The target is a transcriptional activator, or possibly one domain of it, from an unclassified member of the Caudoviricetes, the tailed phages.

Target sequence: MSRPKYLWHDYVKKSIMCSFGCDMAQAQGAAQKAKFDEAVKNVLEKTESQYRGKERLAMIDLVYRKRRYNIPGAAVQLHISEGTARDWNREFVYAVAEEMGYL

Starting design, a 78-residue minibinder: SEEEEELAEFVGFGVDIFLKLASRSPGMSVDEIMDEALDLTAAEIRKEGSEEEAEDFIKIIGAAMILAIQFLAEAEED

Here is the predicted structure of the unmutated complex.
């Protein structure tokens, strides 16, 4: 089997959802969940310090904690472009992957 | 149950190792990375369980890891 790129991507996205309380995202052992919870916490702290950090955190909350919003819906709610919301989501997901050592 | 919890712990351990090896080993194929992740997971199981029952558990964990990682490979295009 050839080597796929970004094997971590779906795993990290679902693990983030589990960190925000989605029981259906994937099953993890307590040790692995604890590692992801710490990574997410660390990334959220770093995100708050970034340019427009509070807006970035609001977007993350709408998409992952409330889960009533997809990326376009969160963009409308926050009055930002879809491109901005997609960039902020990608940056968040990649930051968690980097914190876990998958990059 | 305790068995389901152990399954989740070791599958999580193995997938984590697989993903770290994938990022660190650009010259290895997925099959080579899988074999190494399975070997390391088996070693961890043997350290924490009784040796005689460990081999059946290792086979179950290995099958679960292979399925989980194949699913990730199929989902990569998103």
């Amino acid at each position: 089997m050839s080597r796929p790129k970004y094997l971590w991507h779906d795993y990290v996205k679902k693990s983030i959802m589990c960190s925000f309380g989605c029981d259906m995202a994937q099953a993890q052992g307590a040790a692995q969940k604890a590692k992801f919870d710490e990574a997410v916490k660390n990334v959220l702290e770093k995100t708050e310090s970034q340019y427009r950090g509070k807006e970035r955190l609001a977007m993350i909350d709408l998409v992952y904690r409330k889960r009533r919003y997809n990326i376009p819906g969160a963009a409308v709610q926050l009055h930002i472009s879809e491109g901005t919301a997609r960039d902020w989501n990608r940056e968040f997901v990649y930051a968690v992957a980097e914190e876990m050592g998958y990059l | 149950s305790e068995e389901e919890e152990e399954l989740a712990e070791f599958v999580g351990f193995g997938v984590d190792i697989f993903l770290k090896l994938a990022s660190r080993s650009p010259g290895m194929s997925v099959d080579e990375i899988m074999d190494e992740a399975l070997d390391l997971t088996a070693a961890e199981i043997r350290k924490e369980g009784s040796e005689e029952e460990a081999e059946d558990f290792i086979k179950i964990i290995g099958a679960a890891m292979i399925l989980a990682i194949q699913f990730l490979a199929e989902a990569e295009e998103d």

The site on the target combines a hydrophobic patch (L7, W8, Y11 and Y102), exposed backbone from G29 to A31, and charged residues including R3, D10, K14 and K35. The binder has three helices and makes most of its contacts through the first. All structures and binding effects described here come from computation rather than measurement. Each round edits the incumbent, the best design so far, and is judged against it.

## Round 1

What follows from D to E at position 31 and E to D at position 76?

Result: Predicted affinity is about the same, and the starting design remains the incumbent. Binder position 31, in helix 2, gives up a marginal contact with target M1. In helix 3, position 76 had no steady partner and now sits near the like charge of target D10. Both edits preserve charge at the interface's fringe, which may explain the indifference.

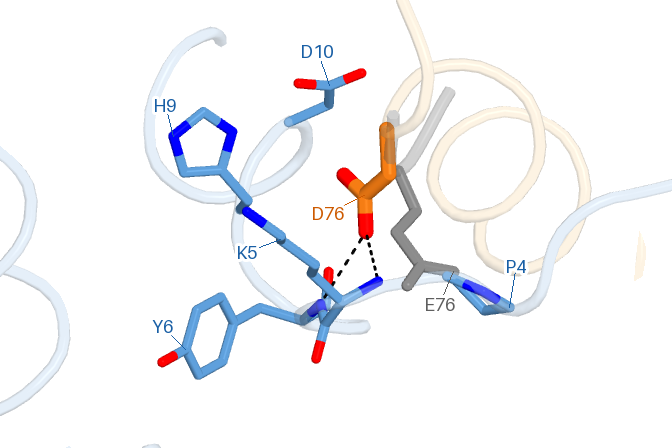
E to D at position 76, with the old side chain gray, the new one orange, and target residues including Y6 and D10 blue. Only one of the repeated predictions is pictured each time, with dashes for its possible hydrogen bonds; the discussion ignores those that don't recur across predictions.

## Round 2

How does the binder fare with V to I at position 15, L to M at position 72 and E to A at position 76?

Result: It is predicted to bind far worse. Binder V15 and L72 both rest against target Y11, whereas the variant cannot be placed reliably. Reshaping the packing around that ring may be responsible, although no edit is tested alone.

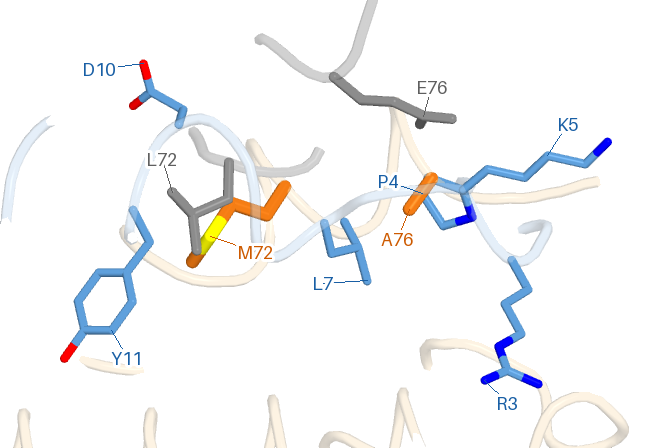
L to M at position 72 and E to A at position 76, overlaid on the incumbent's pose near target P4, D10 and Y11.

## Round 3

What comes of S to A at position 23 and L to A at position 72?

Result: A predicted gain, and both edits carry forward. Binder A23 loses serine's hydrogen bond to the target's G101 backbone but still packs against target Y102 and L103. Binder A72 leaves target Y11 and only grazes D10. Elsewhere, binder V30 reaches target L7, while binder D16 stops packing against Y102. Alanine's preference for helices might help, but the credit cannot be divided.

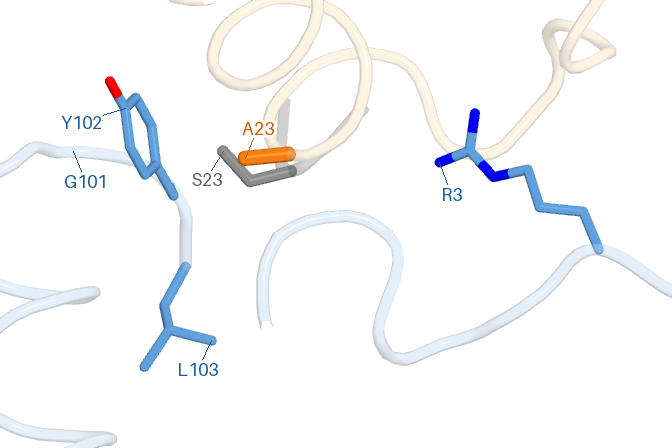
S to A at position 23, beside target G101, Y102 and L103.

## Round 4

What happens with E to G at position 9, P to K at position 26 and A to L at position 72?

Result: Predicted affinity is far lower, with no dependable pose. Binder E9 had packed against target G29 and A30 and hydrogen-bonded to the backbone of A30 and A31. Binder P26 and A72 only brushed the target. Glycine offers no side chain for those bonds and tends to weaken helices, making it a plausible cause.

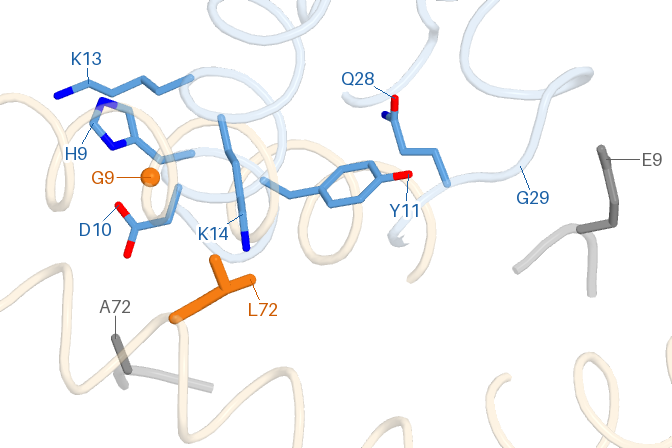
E to G at position 9 and A to L at position 72, overlaid on the incumbent's pose near target D10, Y11 and G29.

## Round 5

What is the effect of G to T at position 12 and L to F at position 19?

Result: A large predicted loss. Binder F19 keeps leucine's target partners, L7, W8, Y11 and Y102. Binder T12 presses against target Q32, which glycine only skimmed. The pose shifts, and despite some new contacts, hydrogen bonds vanish between binder E9 and target A30 and A31, and between binder A22 and target R3. Added bulk may displace helix 1.

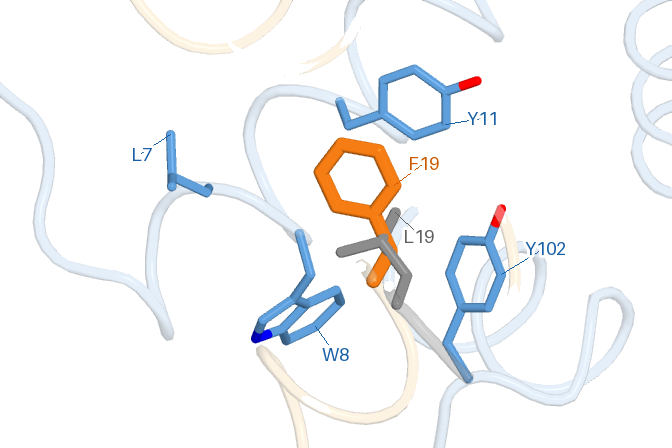
L to F at position 19, among target L7, W8, Y11 and Y102.

## Round 6

How do L to F at position 19, F to E at position 71 and E to A at position 76 fare?

Result: The variant is predicted to bind better and becomes the incumbent. Binder F19 puts a larger, aromatic surface against the same hydrophobic patch. Binder positions 71 and 76 had no steady partners; now E71 forms a salt bridge with target K14, and A76 brushes target Y6. The pose shifts, restoring binder D16's packing against Y102 but separating binder V30 from L7. Since F19 is tolerated here, threonine looks the likelier culprit in round 5.

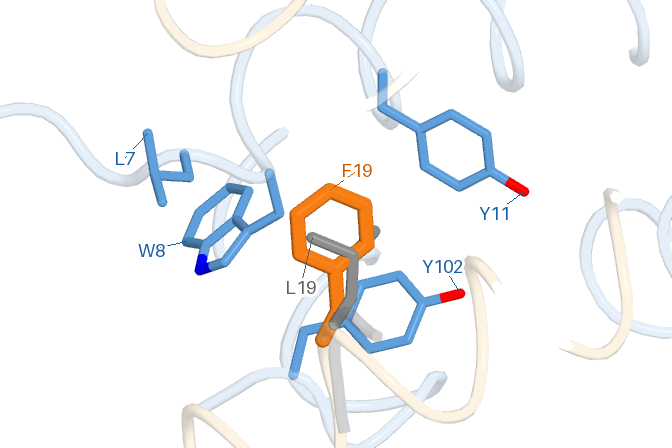
L to F at position 19, with target L7, W8, Y11 and Y102.

## Round 7

What do V to M at position 15, M to R at position 34 and D to K at position 39 bring?

Result: They are predicted to stabilize the complex, and all three are kept. Binder M15 lies against target Y11, as valine did, and its flexible chain may fit the ring better. Binder positions 34 and 39, in helix 2, make no lasting target contact before or after, though they could act indirectly. Binder V30 regains target L7, binder E71 nears the like charge of target D10, and binder D16 loses its packing against Y102.

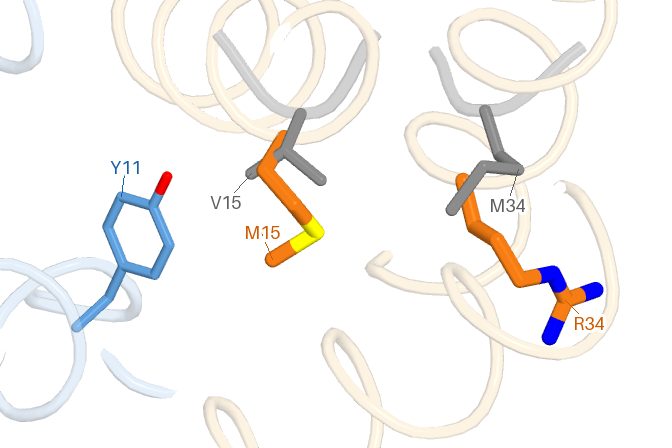
V to M at position 15 and M to R at position 34, with target Y11.

## Round 8

What follows from E to H at position 9, G to E at position 12 and E to D at position 71?

Result: Predicted affinity is much lower, and no reliable pose emerges. The edits replace binder E9, which bonded to the target's backbone, add bulk and charge beside target Q28 and Q32, and shorten the acid paired with target K14. Any of these could contribute.

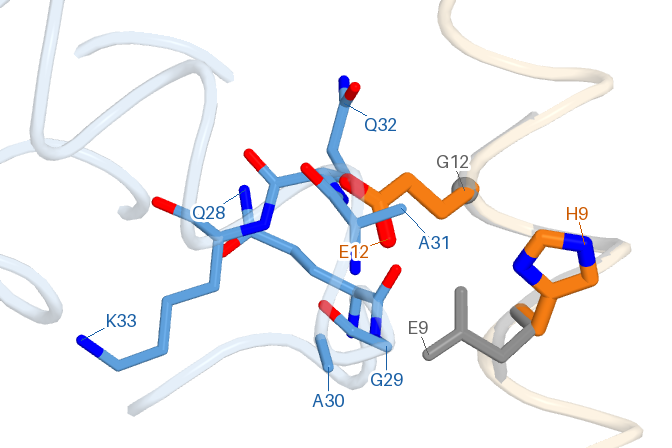
E to H at position 9 and G to E at position 12, overlaid on the incumbent's pose near target Q28 through K33.

## Round 9

What happens with E to D at position 9, D to E at position 16 and F to G at position 18?

Result: The design is predicted to bind far worse. The shorter binder D9 bonds to the target's backbone at G29 and Q32 instead of A30 and A31. Binder E16 retains the salt bridge to target K35 and the hydrogen bond to Y102. Binder G18 scarcely reaches target L7, where phenylalanine packed, and binder K20 and A23 lose their packing against Y102. Preserving charge apparently cannot offset altered reach and lost packing.

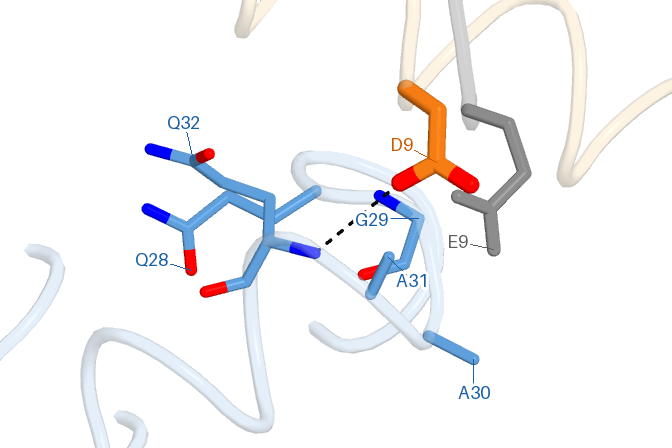
E to D at position 9, beside target Q28 through Q32.

## Round 10

How do E to L at position 9, D to W at position 16 and S to Q at position 29 fare?

Result: A large predicted loss, with the binder's placement uncertain. Binder S29, in a loop, had no steady partner. The hydrophobic replacements seem likelier causes: leucine's side chain cannot hydrogen-bond to target A30 and A31, and tryptophan cannot form a salt bridge with target K35.

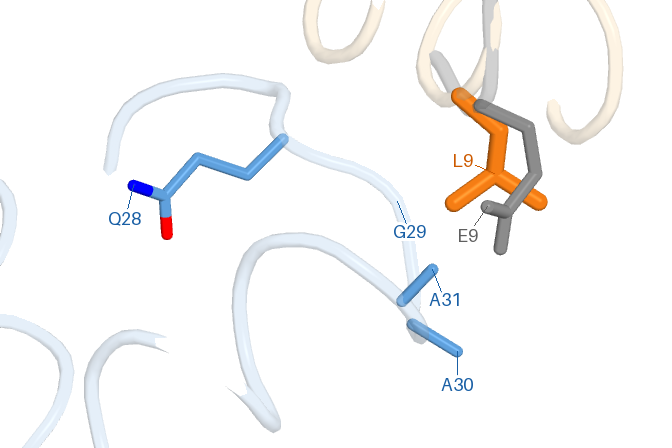
E to L at position 9, overlaid on the incumbent's pose near target Q28 through A31.

## Round 11

What comes of F to Y at position 19, P to F at position 26 and E to T at position 71?

Result: They are predicted to destabilize the complex greatly, leaving no trustworthy pose. Tyrosine may push a hydroxyl into the target's hydrophobic patch, replacing proline may loosen the binder loop near target R3, and threonine lacks the charge that paired with target K14.

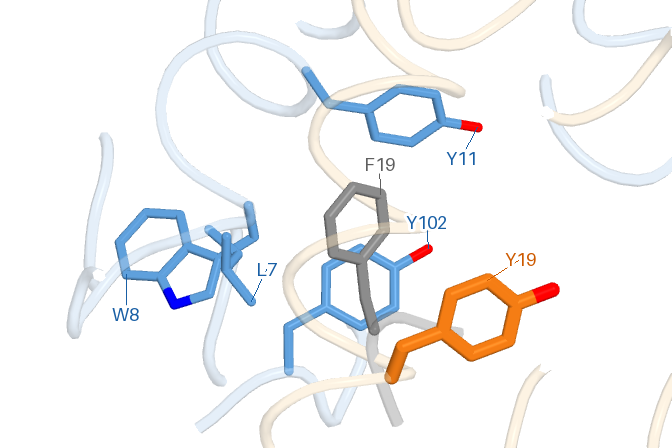
F to Y at position 19, overlaid on the incumbent's pose among target L7, W8, Y11 and Y102.

## Round 12

What is the effect of A to V at position 8, G to D at position 12 and A to N at position 76?

Result: Predicted affinity is lower. Binder position 8 moves from target A27 to Q28. Binder D12 packs against target Q28 and Q32 and bonds to the G29 backbone, while binder N76 trades packing against target P4 for bonds to the Y6 and L7 backbone. However, binder E9 loses its A30 packing and A31 bond, and binder D16 its Q32 packing. The new contacts seem worth less than those displaced.

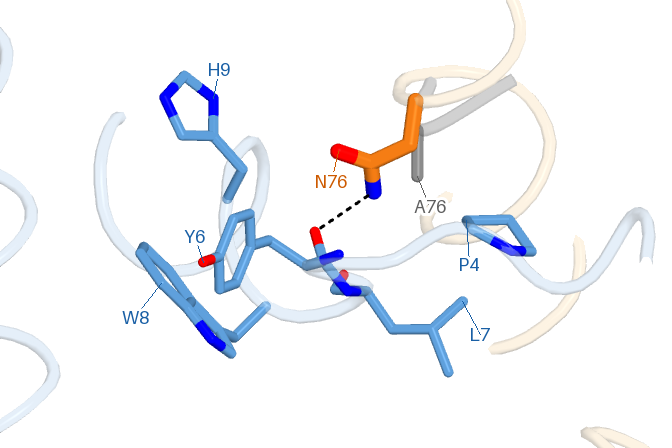
A to N at position 76, beside target P4, Y6 and L7.

## Round 13

What do P to A at position 26 and V to A at position 30 bring?

Result: The variant is predicted to bind much worse and cannot be positioned reliably. Binder P26 only grazed target R3, while binder V30 packed against target L7. Such modest contacts hardly explain the size of the loss; perhaps these residues also shape the turn into helix 2.

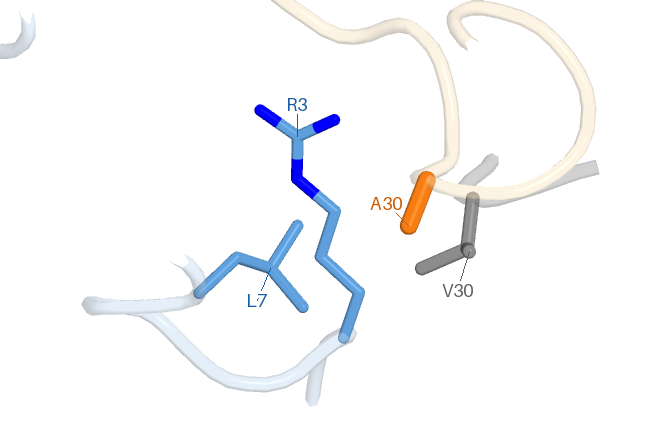
V to A at position 30, overlaid on the incumbent's pose near target R3 and L7.

## Round 14

What follows from F to M at position 18, K to R at position 20 and A to N at position 75?

Result: A predicted loss. Binder R20 adds a bond to the target's M100 backbone but stays near the like charge of target K35. Binder N75 merely brushes target D10, where alanine packed. Binder M18 and V30 lose target L7, and binder A76 loses target P4, although binder A72 picks up both. Thinner packing around L7 may outweigh the additions.

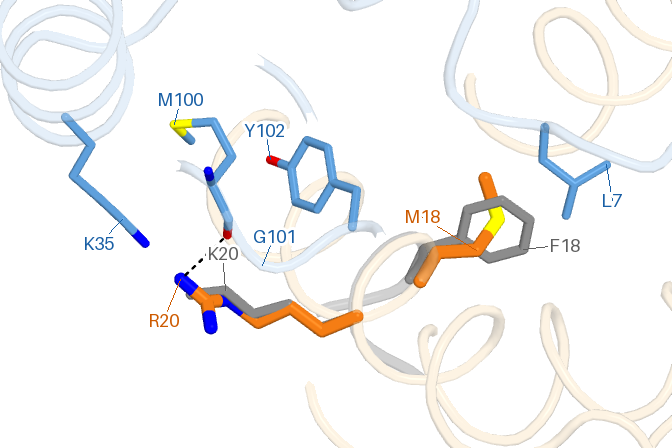
K to R at position 20 and F to M at position 18, with target L7, K35, M100 and Y102.

## Round 15

How do E to D at position 9, D to L at position 16 and E to D at position 77 fare?

Result: Predicted affinity is far lower, and the pose is unresolved. Leucine cannot reproduce binder D16's polar links to target K35 and Y102. The shortened acids may also fall short of their target partners, A30 and A31 for position 9 and P4 for position 77.

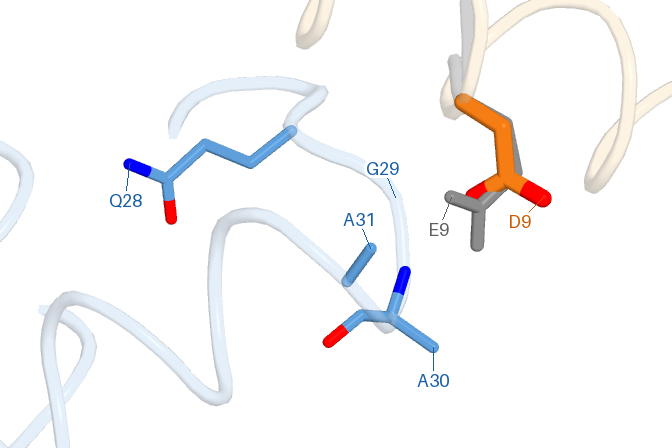
E to D at position 9, overlaid on the incumbent's pose near target Q28 through A31.

## Round 16

What happens with E to D at position 9, M to I at position 15 and F to R at position 18?

Result: A large predicted loss, without a dependable pose. Besides shortening binder E9, the edits put a stiffer side chain beside target Y11 and a charge where phenylalanine met hydrophobic target L7. Each is a possible mismatch.

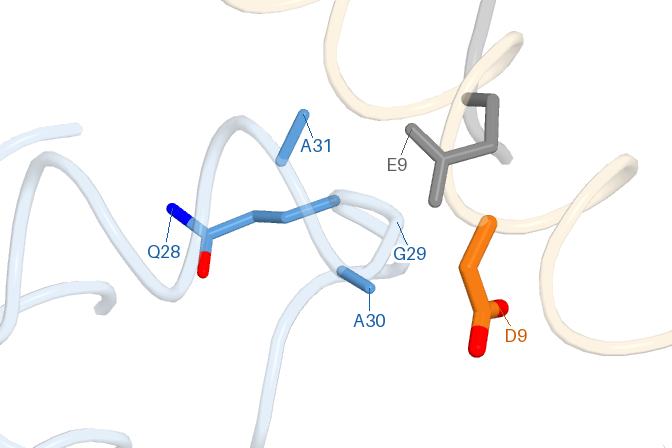
E to D at position 9, laid onto the incumbent's pose beside target Q28, G29, A30 and A31.

## Round 17

What comes of D to I at position 16 and E to A at position 71?

Result: The pair is predicted to destabilize the complex severely, and no reliable placement is found. Nonpolar side chains replace the acids that formed salt bridges with target K35 and K14, suggesting that one or both pairings help locate the binder.

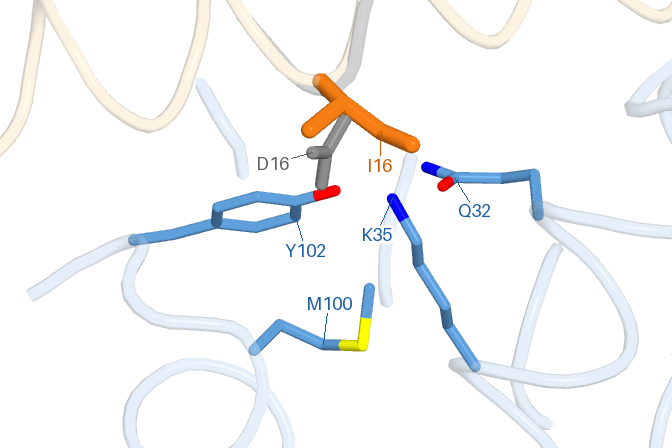
D to I at position 16, overlaid on the incumbent's pose near target Q32, K35 and Y102.

## What the predictions favor

The best design is the incumbent from round 7, which carries the edits of rounds 3, 6 and 7 and is predicted to bind far better than the start.

Final sequence: SEEEEELAEFVGFGMDIFFKLAARSPGMSVDEIRDEALKLTAAEIRKEGSEEEAEDFIKIIGAAMILAIQEAAEAAED

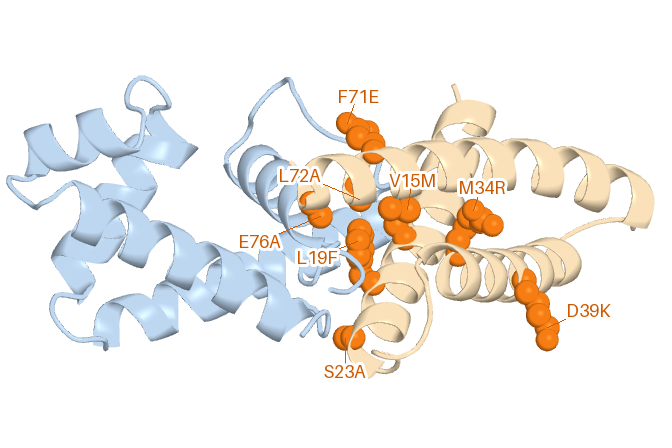
The final complex, with the target pale blue, the binder pale orange, and side chains that differ from the start as orange spheres.

Because edits always come in groups, preferences at single positions are inferences. The predictions favor a first helix with a hydrophobic face: binder F19 against target L7, W8, Y11 and Y102, binder M15 against Y11, binder F18 against L7, and a small A23 beside target Y102 and L103. Binder V30 adds cover for L7 from helix 2.

Around that face, they favor three binder acids: E9 for the target's backbone at A30 and A31, D16 for target K35 and Y102, and E71 for target K14. Length appears to matter alongside charge, since variants swapping one acid for the other at these positions are all predicted to bind worse.

The predictions argue against removing those acids, enlarging binder G12, replacing binder F18 or P26, or putting isoleucine at position 15 or tyrosine at position 19. Extra hydrogen bonds appear to be a poor trade when they come at the cost of these established contacts.